Target, a STAS/SEC14 domain-containing protein from Roseivirga pacifica: MKLYCYLQLKPIKQVKFVSPIGEQIKAIDPSIIQFEADNQSDLYHLKRGVEFIEESGIILLHLDALPNEKIGPLSKLLETIRRHKKSVSVIWEGEHDMLSKTISMLNPQKEYQLNKIDWEEVKNAFAASL

Starting binder, a 79-residue minibinder: MATKSNLSDEELEGKLRLIASLLRQGPDSPEVYRQVFRLVKEIQSLDVARQVLARYRRFVPEEDPEVLRLAREAIAAAQ

Structure prediction before any mutation:
């Protein structure tokens, strides 16, 4: 029930196959489940993401977005967070107006920029959760 | 994306989508990574090869010598 969720809004030629901070997440707590998806992921894969979100108490949501990309099927994950009123903190990599509006509706606990993450605060938040 | 390949944009994007699909279906399977590295070799992108290797090491606890050999070949093909 500790989840790191790396979501990319990018053309396929720009999608990363590994999170730039995944090793740091593993280093602070190897029990954190790491889930990755992009705006071209199929519904089968996203159902797995929905299940992880539903079972999680605290979610760290890393958003890696190019400004003109569509949220697309990733909206199912964001809707699940909103609907279940999940506790979420956000890491921003990039700027995206529509995504920012959607995220504000999730009432995130904390928002970070990728280069300004308070790793001690993140570690303590996960350690305090169920 | 920087690549040394002569692939068309459509061929490159198709291979990237296939790689992504395989990694979603078998995220901790050495057999999947062997298939993926053969595709990555055809792409000839150093960045993609290094990323897939990093992903492999993060999600698959036991090293498979054949995966590592294919990863080295994919990296060499991109240099």
């Amino acid at each position: 029930m500790k989840l790191y969720c790396y979501l990319q809004l990018k053309p396929i030629k720009q999608v990363k196959f590994v999170s730039p901070i995944g090793e740091q997440i593993k280093a602070i707590d190897p029990s954190i489940i790491q889930f990755e998806a992009d705006n071209q992921s199929d519904l089968y894969h996203l159902k797995r993401g929905v299940e992880f979100i539903e079972e999680s108490g605290i979610i760290l949501l890393h958003l890696d977005a190019l400004p003109n990309e569509k949220i697309g099927p990733l909206s199912k994950l964001l809707e699940t967070i909103r609907r279940h009123k999940k506790s979420v903190s956000v890491i921003w990599e990039g700027e995206h107006d529509m995504l920012s509006k959607t995220i504000s509706m999730l009432n995130p606990q904390k928002e970070y920029q990728l280069n300004k993450i308070d790793w001690e605060e993140v570690k303590n938040a996960f350690a305090a959760s169920l | 994306m920087a690549t040394k390949s002569n692939l068309s944009d459509e061929e490159l994007e198709g291979k990237l989508r296939l790689i992504a699909s395989l990694l979603r279906q078998g995220p901790d399977s050495p057999e999947v990574y062997r298939q993926v590295f053969r595709l990555v070799k055809e792409i000839q992108s150093l960045d993609v090869a290094r990323q897939v290797l990093a992903r492999y090491r993060r999600f698959v606890p036991e090293e498979d010598p054949e995966v590592l050999r294919l990863a080295r070949e994919a990296i060499a093909a991109a240099q």

The site combined a target loop (I12, K13, K16, F17, V18) with strand residues Q34, E36 and D38 and helical residues including G22, E23, H45 and R48. The binder's helix 1 lay against the loop and reached D38 and H45, while its helix 3 ran past F17 and V18 toward E23. Every structure and binding outcome here is a model prediction, not an experimental finding.

Each trial mutated the parent, meaning the best design so far. Mutations always refer to binder residues.

## Trial 1: position 12

L12->A was a large predicted loss for binding. In helix 1, leucine had packed against the target's K13, which alanine hardly reached. The binder's R55 also lost its packing on target V18. A lysine's long hydrocarbon stem is a useful packing surface, and the leucine probably helped hold it in place.

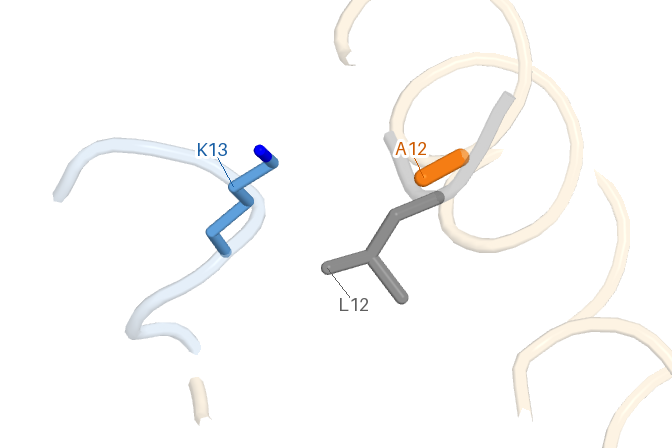
L12->A beside target K13, with the old side chain in gray, the new one in orange and target residues in blue. Only one of the repeated predictions is pictured each time, with dashes for its possible hydrogen bonds; only those that persist from model to model count as bonds in the text.

## Trial 2: positions 20 and 55

With A20->Q/R55->Q, predicted binding suffered. Q20 gained packing on the target's F17. In helix 3, Q55 kept arginine's contact with target V18 but lost its salt bridge to E36 and hydrogen bond to the F17 backbone. The binder's L16 and Q51 also lost some loop contacts. Either mutation could have been responsible.

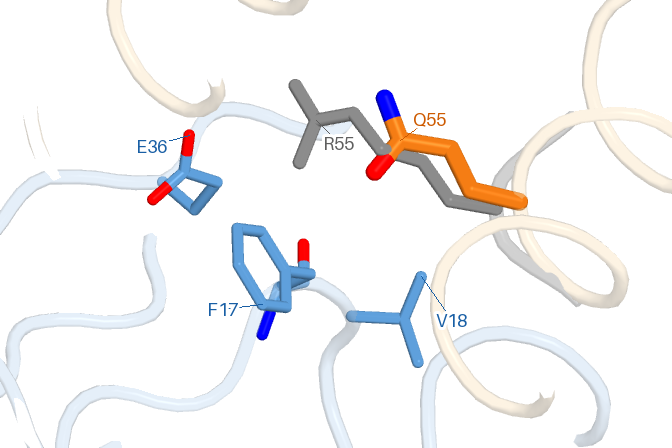
R55->Q with target F17, V18 and E36.

## Trial 3: positions 54 and 55

The model suggested that A54->V/R55->L left binding about unchanged, and the parent stayed. Valine packed on the target's V18, as alanine had. L55 traded arginine's polar contacts for packing on both F17 and V18, while binder Q51 gained a hydrogen bond to the V18 backbone. The salt bridge to target E36 therefore looked replaceable, at least in this pairing.

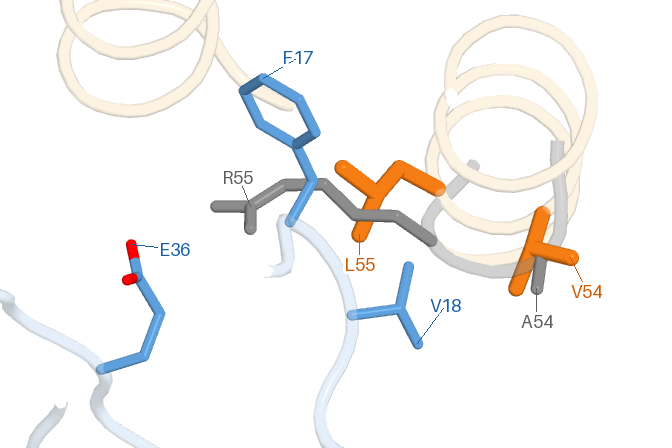
R55->L and A54->V with target F17, V18 and E36.

## Trial 4: positions 17 and 55

The sequence containing R17->W/R55->I was predicted to bind much more loosely. W17 kept the packing on target I12 and added a hydrogen bond to the Q40 backbone, while I55 packed on F17 and V18 without arginine's polar contacts. However, the binder's L16 came away from target I12 and F17, and its M1 from K13. The bulky tryptophan may have disturbed helix 1, though it was not tested alone.

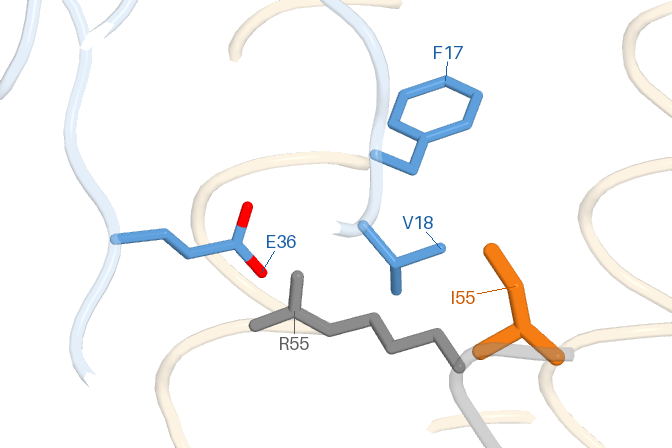
R55->I with target F17, V18 and E36.

## Trial 5: positions 24 and 55

As a result of R24->Q/R55->M, predicted affinity decreased. At position 24 in helix 1, a salt bridge to the target's D38 gave way to hydrogen bonds with E36 and S41. M55 packed on target F17 and V18 but lost the E36 salt bridge and the bond to the F17 backbone. Removing two positive charges near this acidic strand may have cost more than the new contacts repaid.

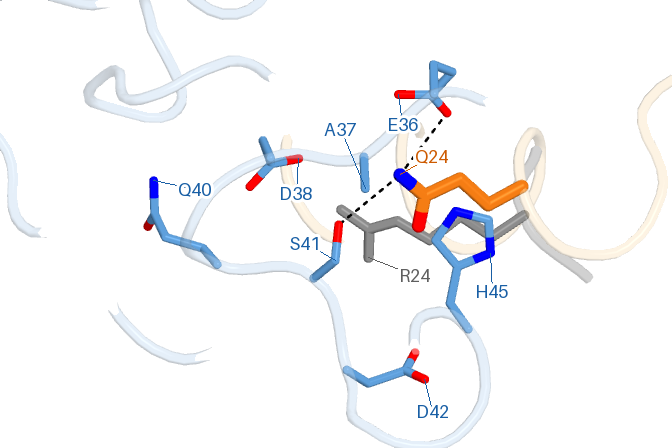
R24->Q with target E36, A37, D38, Q40, S41, D42 and H45.

## Trial 6: positions 9 and 55

For predicted binding to the target, D9->L/R55->L was strongly detrimental. The aspartate in helix 1 had formed a salt bridge with target K13, whereas leucine only packed against it. L55 again lay on target F17 and V18. Since it had been tolerated in trial 3, suspicion fell on the lost charge pair at position 9, although the accompanying mutation in that trial makes the comparison imperfect.

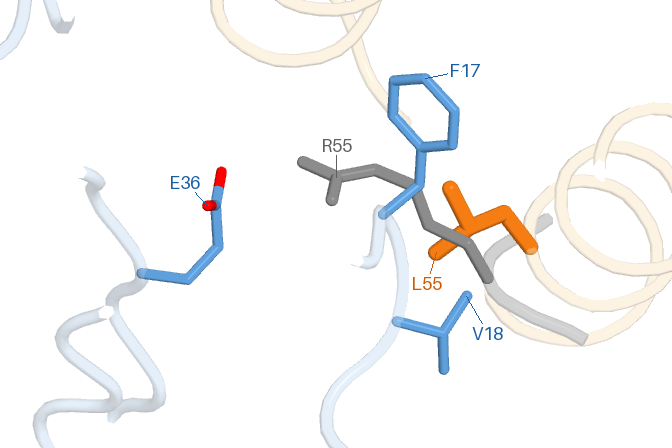
R55->L with target F17, V18 and E36.

## Trial 7: position 23

L23->Q was a predicted gain for binding, and this design became the parent. The leucine in helix 1 had packed on the target's F17, while glutamine only grazed it. Binder R55 added packing on target E36, and R24 now reached E36 with a salt bridge too. The local contacts do not explain the gain, but a polar residue here may have let its neighbors settle better against the acidic strand.

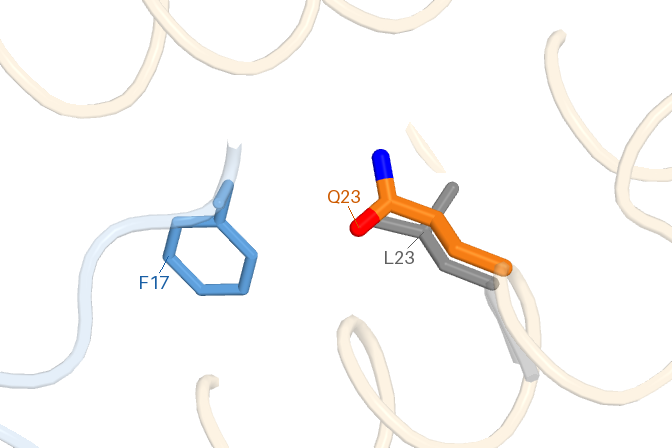
L23->Q beside target F17.

## Trial 8: positions 13 and 54

With E13->P/A54->Y, predicted binding suffered badly. Y54 kept the contact with target V18 and reached E23 with packing and a hydrogen bond. P13, though, lost the packing on target I12, and the salt bridge from binder D9 to target K13 disappeared. Proline lacks the backbone NH that a helix needs, so distortion of helix 1 is plausible, but the tyrosine may also have contributed.

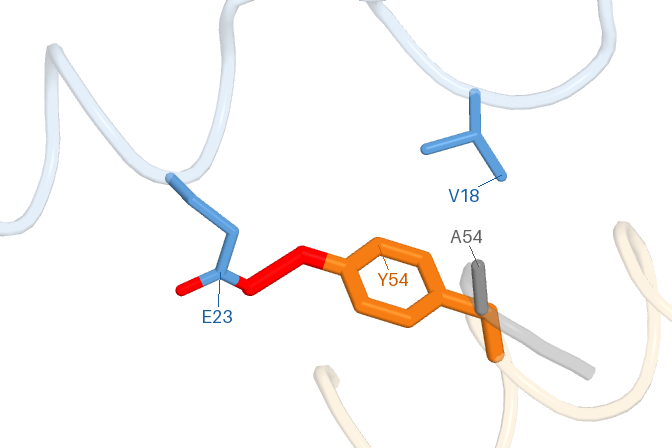
A54->Y with target V18 and E23.

## Trial 9: position 55

The model indicated that R55->D greatly weakened binding, and it could not place the variant with confidence. Arginine had paired with the target's E36, packed on V18 and bonded to the F17 backbone. Aspartate would put a negative charge near E36 and offer little to the hydrophobic V18, which probably explains the result.

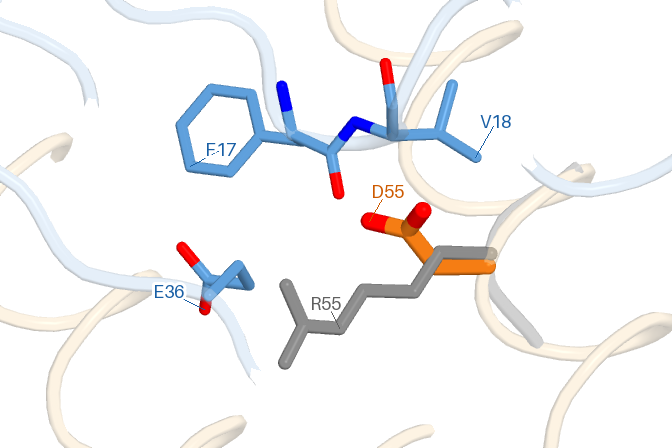
R55->D with target F17, V18 and E36, the variant laid onto the parent's pose.

## Trial 10: positions 17 and 24

The sequence containing R17->Q/R24->Q was predicted to bind far more loosely, with no reliable bound arrangement. In the parent, R17 had packed on target I12, and R24 had formed salt bridges with E36 and D38. Helix 1 may have needed some positive charge facing these acids, but the effects of the two mutations could not be separated.

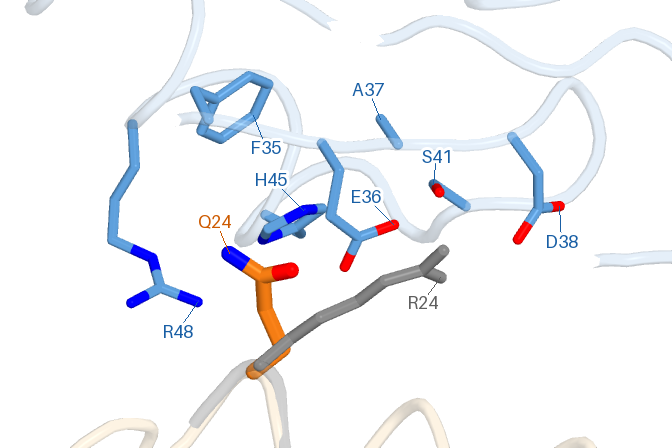
R24->Q with target F35, E36, A37, D38, S41, H45 and R48, the variant overlaid on the parent's pose.

## Trial 11: position 13

As a result of E13->W, predicted affinity fell sharply. Tryptophan packed on the target's I12 and K13, just as glutamate had, while binder A54 lost touch with target V18. These small shifts hardly account for so large a drop. Perhaps glutamate's charge complemented the nearby K13, something neither tryptophan nor the earlier proline could do.

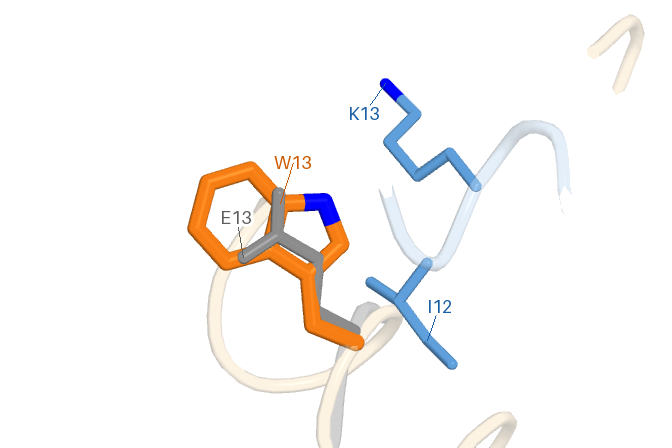
E13->W with target I12 and K13.

## Trial 12: position 51

For binding to the target, Q51->M was predicted to be highly detrimental, and the variant's placement was uncertain. This helix 3 glutamine had packed on target K16 and V18 and hydrogen-bonded to the F17 backbone. Methionine is similar in size but cannot donate such a bond, suggesting that the amide anchored the binder to the loop.

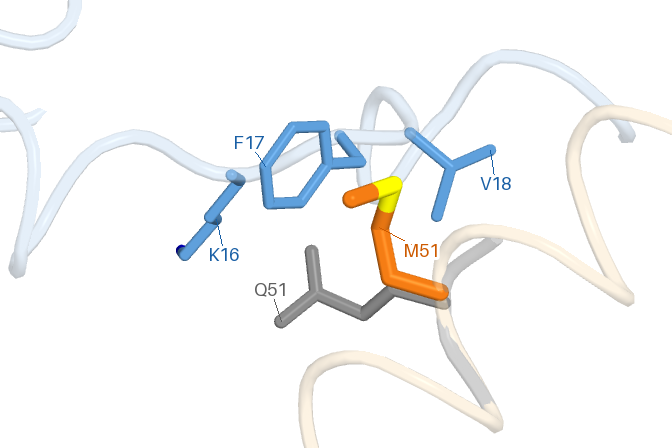
Q51->M with target K16, F17 and V18, the variant laid onto the parent's pose.

## Trial 13: positions 24 and 58

R24->H/R58->K was a predicted loss for binding. H24 hydrogen-bonded to the target's E36 and H45, but arginine's salt bridges were gone. In helix 3, R58 had packed on target G22 and E23, paired with E23 and bonded to the S19 backbone. Lysine replaced all this with a hydrogen bond to Q34. Keeping the charge at 58 did not keep the contacts, though either mutation could have caused the loss.

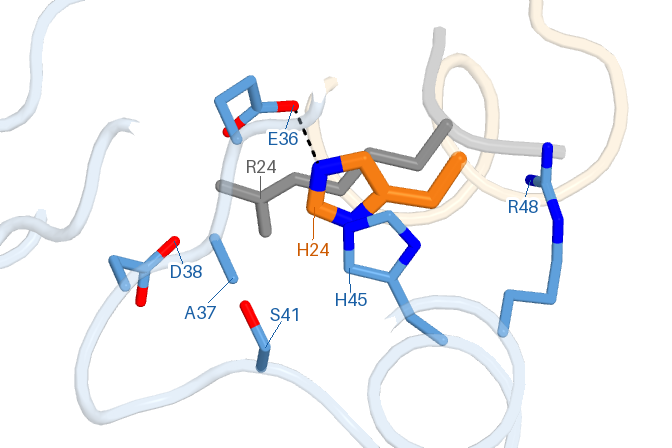
R24->H with target E36, A37, D38, S41, H45 and R48.

## Trial 14: positions 24 and 55

With R24->Q/R55->K, predicted binding improved, and both mutations entered the parent. Q24 hydrogen-bonded to the target's D38 and S41 and packed on E36 and H45. K55 retained the E36 salt bridge and V18 packing. The backbones of binder Q25 and R58 gained hydrogen bonds to target R48 and K26, respectively.

Q24 had appeared in two unsuccessful designs, each of which also removed another positive charge. Here binder R17 remained and formed a salt bridge with target D38, possibly taking over from R24.

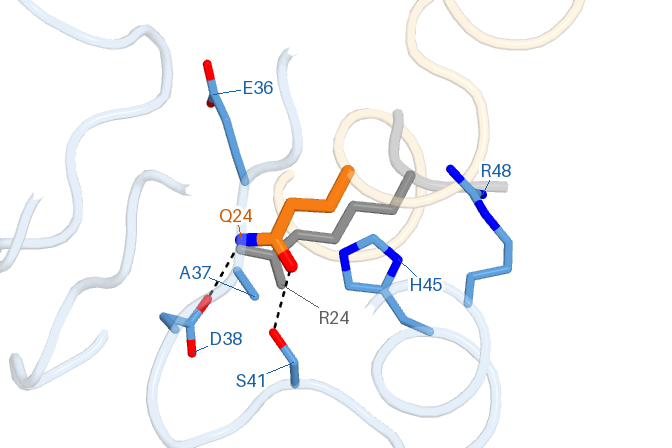
R24->Q with target E36, A37, D38, S41, H45 and R48.

## Trial 15: positions 17 and 58

The model suggested that R17->Q/R58->N weakened binding severely, and it found no convincing way to dock the variant. R17 had packed on target I12 and Q40 and paired with D38, while R58 had lain across G22 and E23. The short asparagine may have lacked reach. Still, every design that replaced R17 had fared very poorly, pointing to that arginine without isolating it.

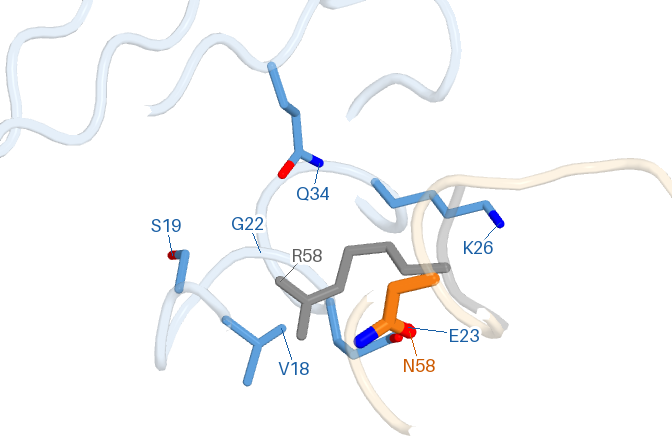
R58->N with target V18, S19, G22, E23, K26 and Q34, the variant overlaid on the parent's pose.

## Trial 16: position 51

The sequence containing Q51->V was predicted to bind much more loosely, with its position on the target unresolved. Glutamine had packed on target F17 and V18 while bonding to the F17 backbone. Valine is short, branched and nonpolar. Together with the methionine result, this suggested that hydrophobic packing could not replace that hydrogen bond.

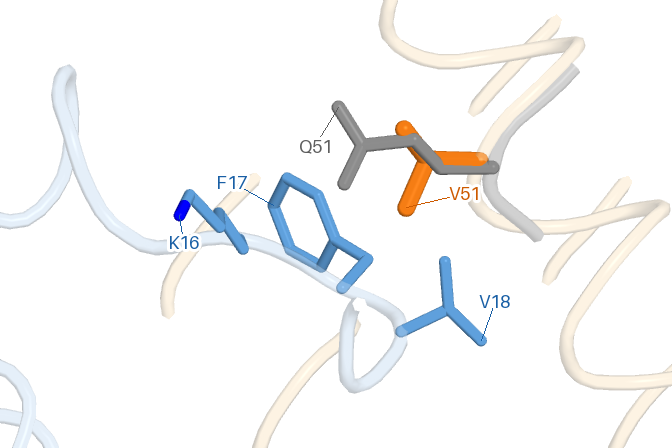
Q51->V with target K16, F17 and V18, the variant laid onto the parent's pose.

## Trial 17: positions 55 and 58

As a result of K55->A/R58->Q, predicted affinity increased, and both mutations were kept. A55 still packed on the target's V18 but gave up the salt bridge to E36, which gained a hydrogen bond from binder Q24. Q58 lost the E23 salt bridge and the bond to the S19 backbone, yet kept its packing on G22 and E23 and hydrogen-bonded to Q34 and the G22 backbone. Well-placed neutral amides apparently made up for the lost charges, although neither mutation can be credited alone.

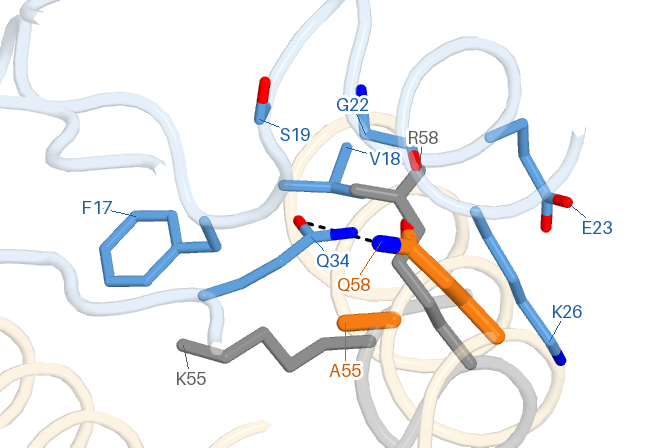
R58->Q and K55->A with target F17, V18, S19, G22, E23, K26 and Q34.

## What this target wants

The best design came from trial 17 and carried L23->Q/R24->Q/R55->A/R58->Q relative to the start. It had a confidently modelled interface and was predicted to bind far better than the starting binder.

Final binder: MATKSNLSDEELEGKLRLIASLQQQGPDSPEVYRQVFRLVKEIQSLDVARQVLAAYRQFVPEEDPEVLRLAREAIAAAQ

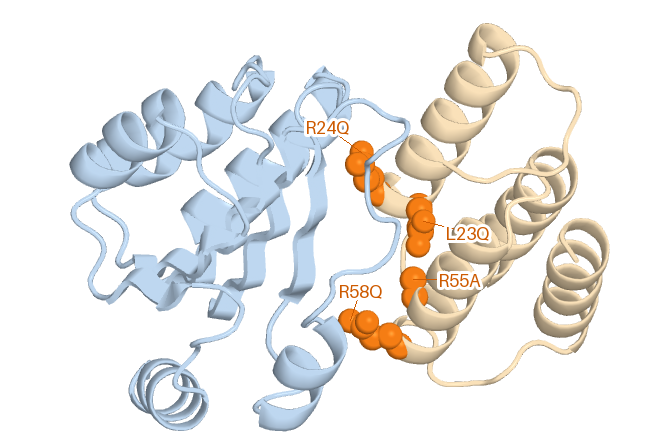
The final complex, with the target in pale blue, the binder in pale orange and side chains that differ from the start as orange spheres.

The predictions favor a close grip on the target's loop. Binder L16, I19, V48 and V52 packed around target F17, with A54 and A55 against V18. Glutamine at binder position 51 bonded to the F17 backbone, as Q23 also did in the final model. Near target I12 and K13, the predictions favor keeping the acidic D9 and E13, along with leucine at 12, even though that leucine no longer made direct contact at the end.

Toward the target's acidic strand, they favor arginine at 17, paired with D38, alongside glutamine at 24, bonded to E36, D38 and S41. At 58 they favor a glutamine that links target G22 and Q34. These preferences came from paired mutations and may depend on context. Position 55 did not need a positive charge, and alanine served there alongside Q58.

The predictions argue against an acid at 55, a nonpolar residue at 51, alanine at 12, and tryptophan or probably proline at 13. Added bulk brought no predicted gain, and the favored design combined compact hydrophobic packing with well-placed hydrogen bonds.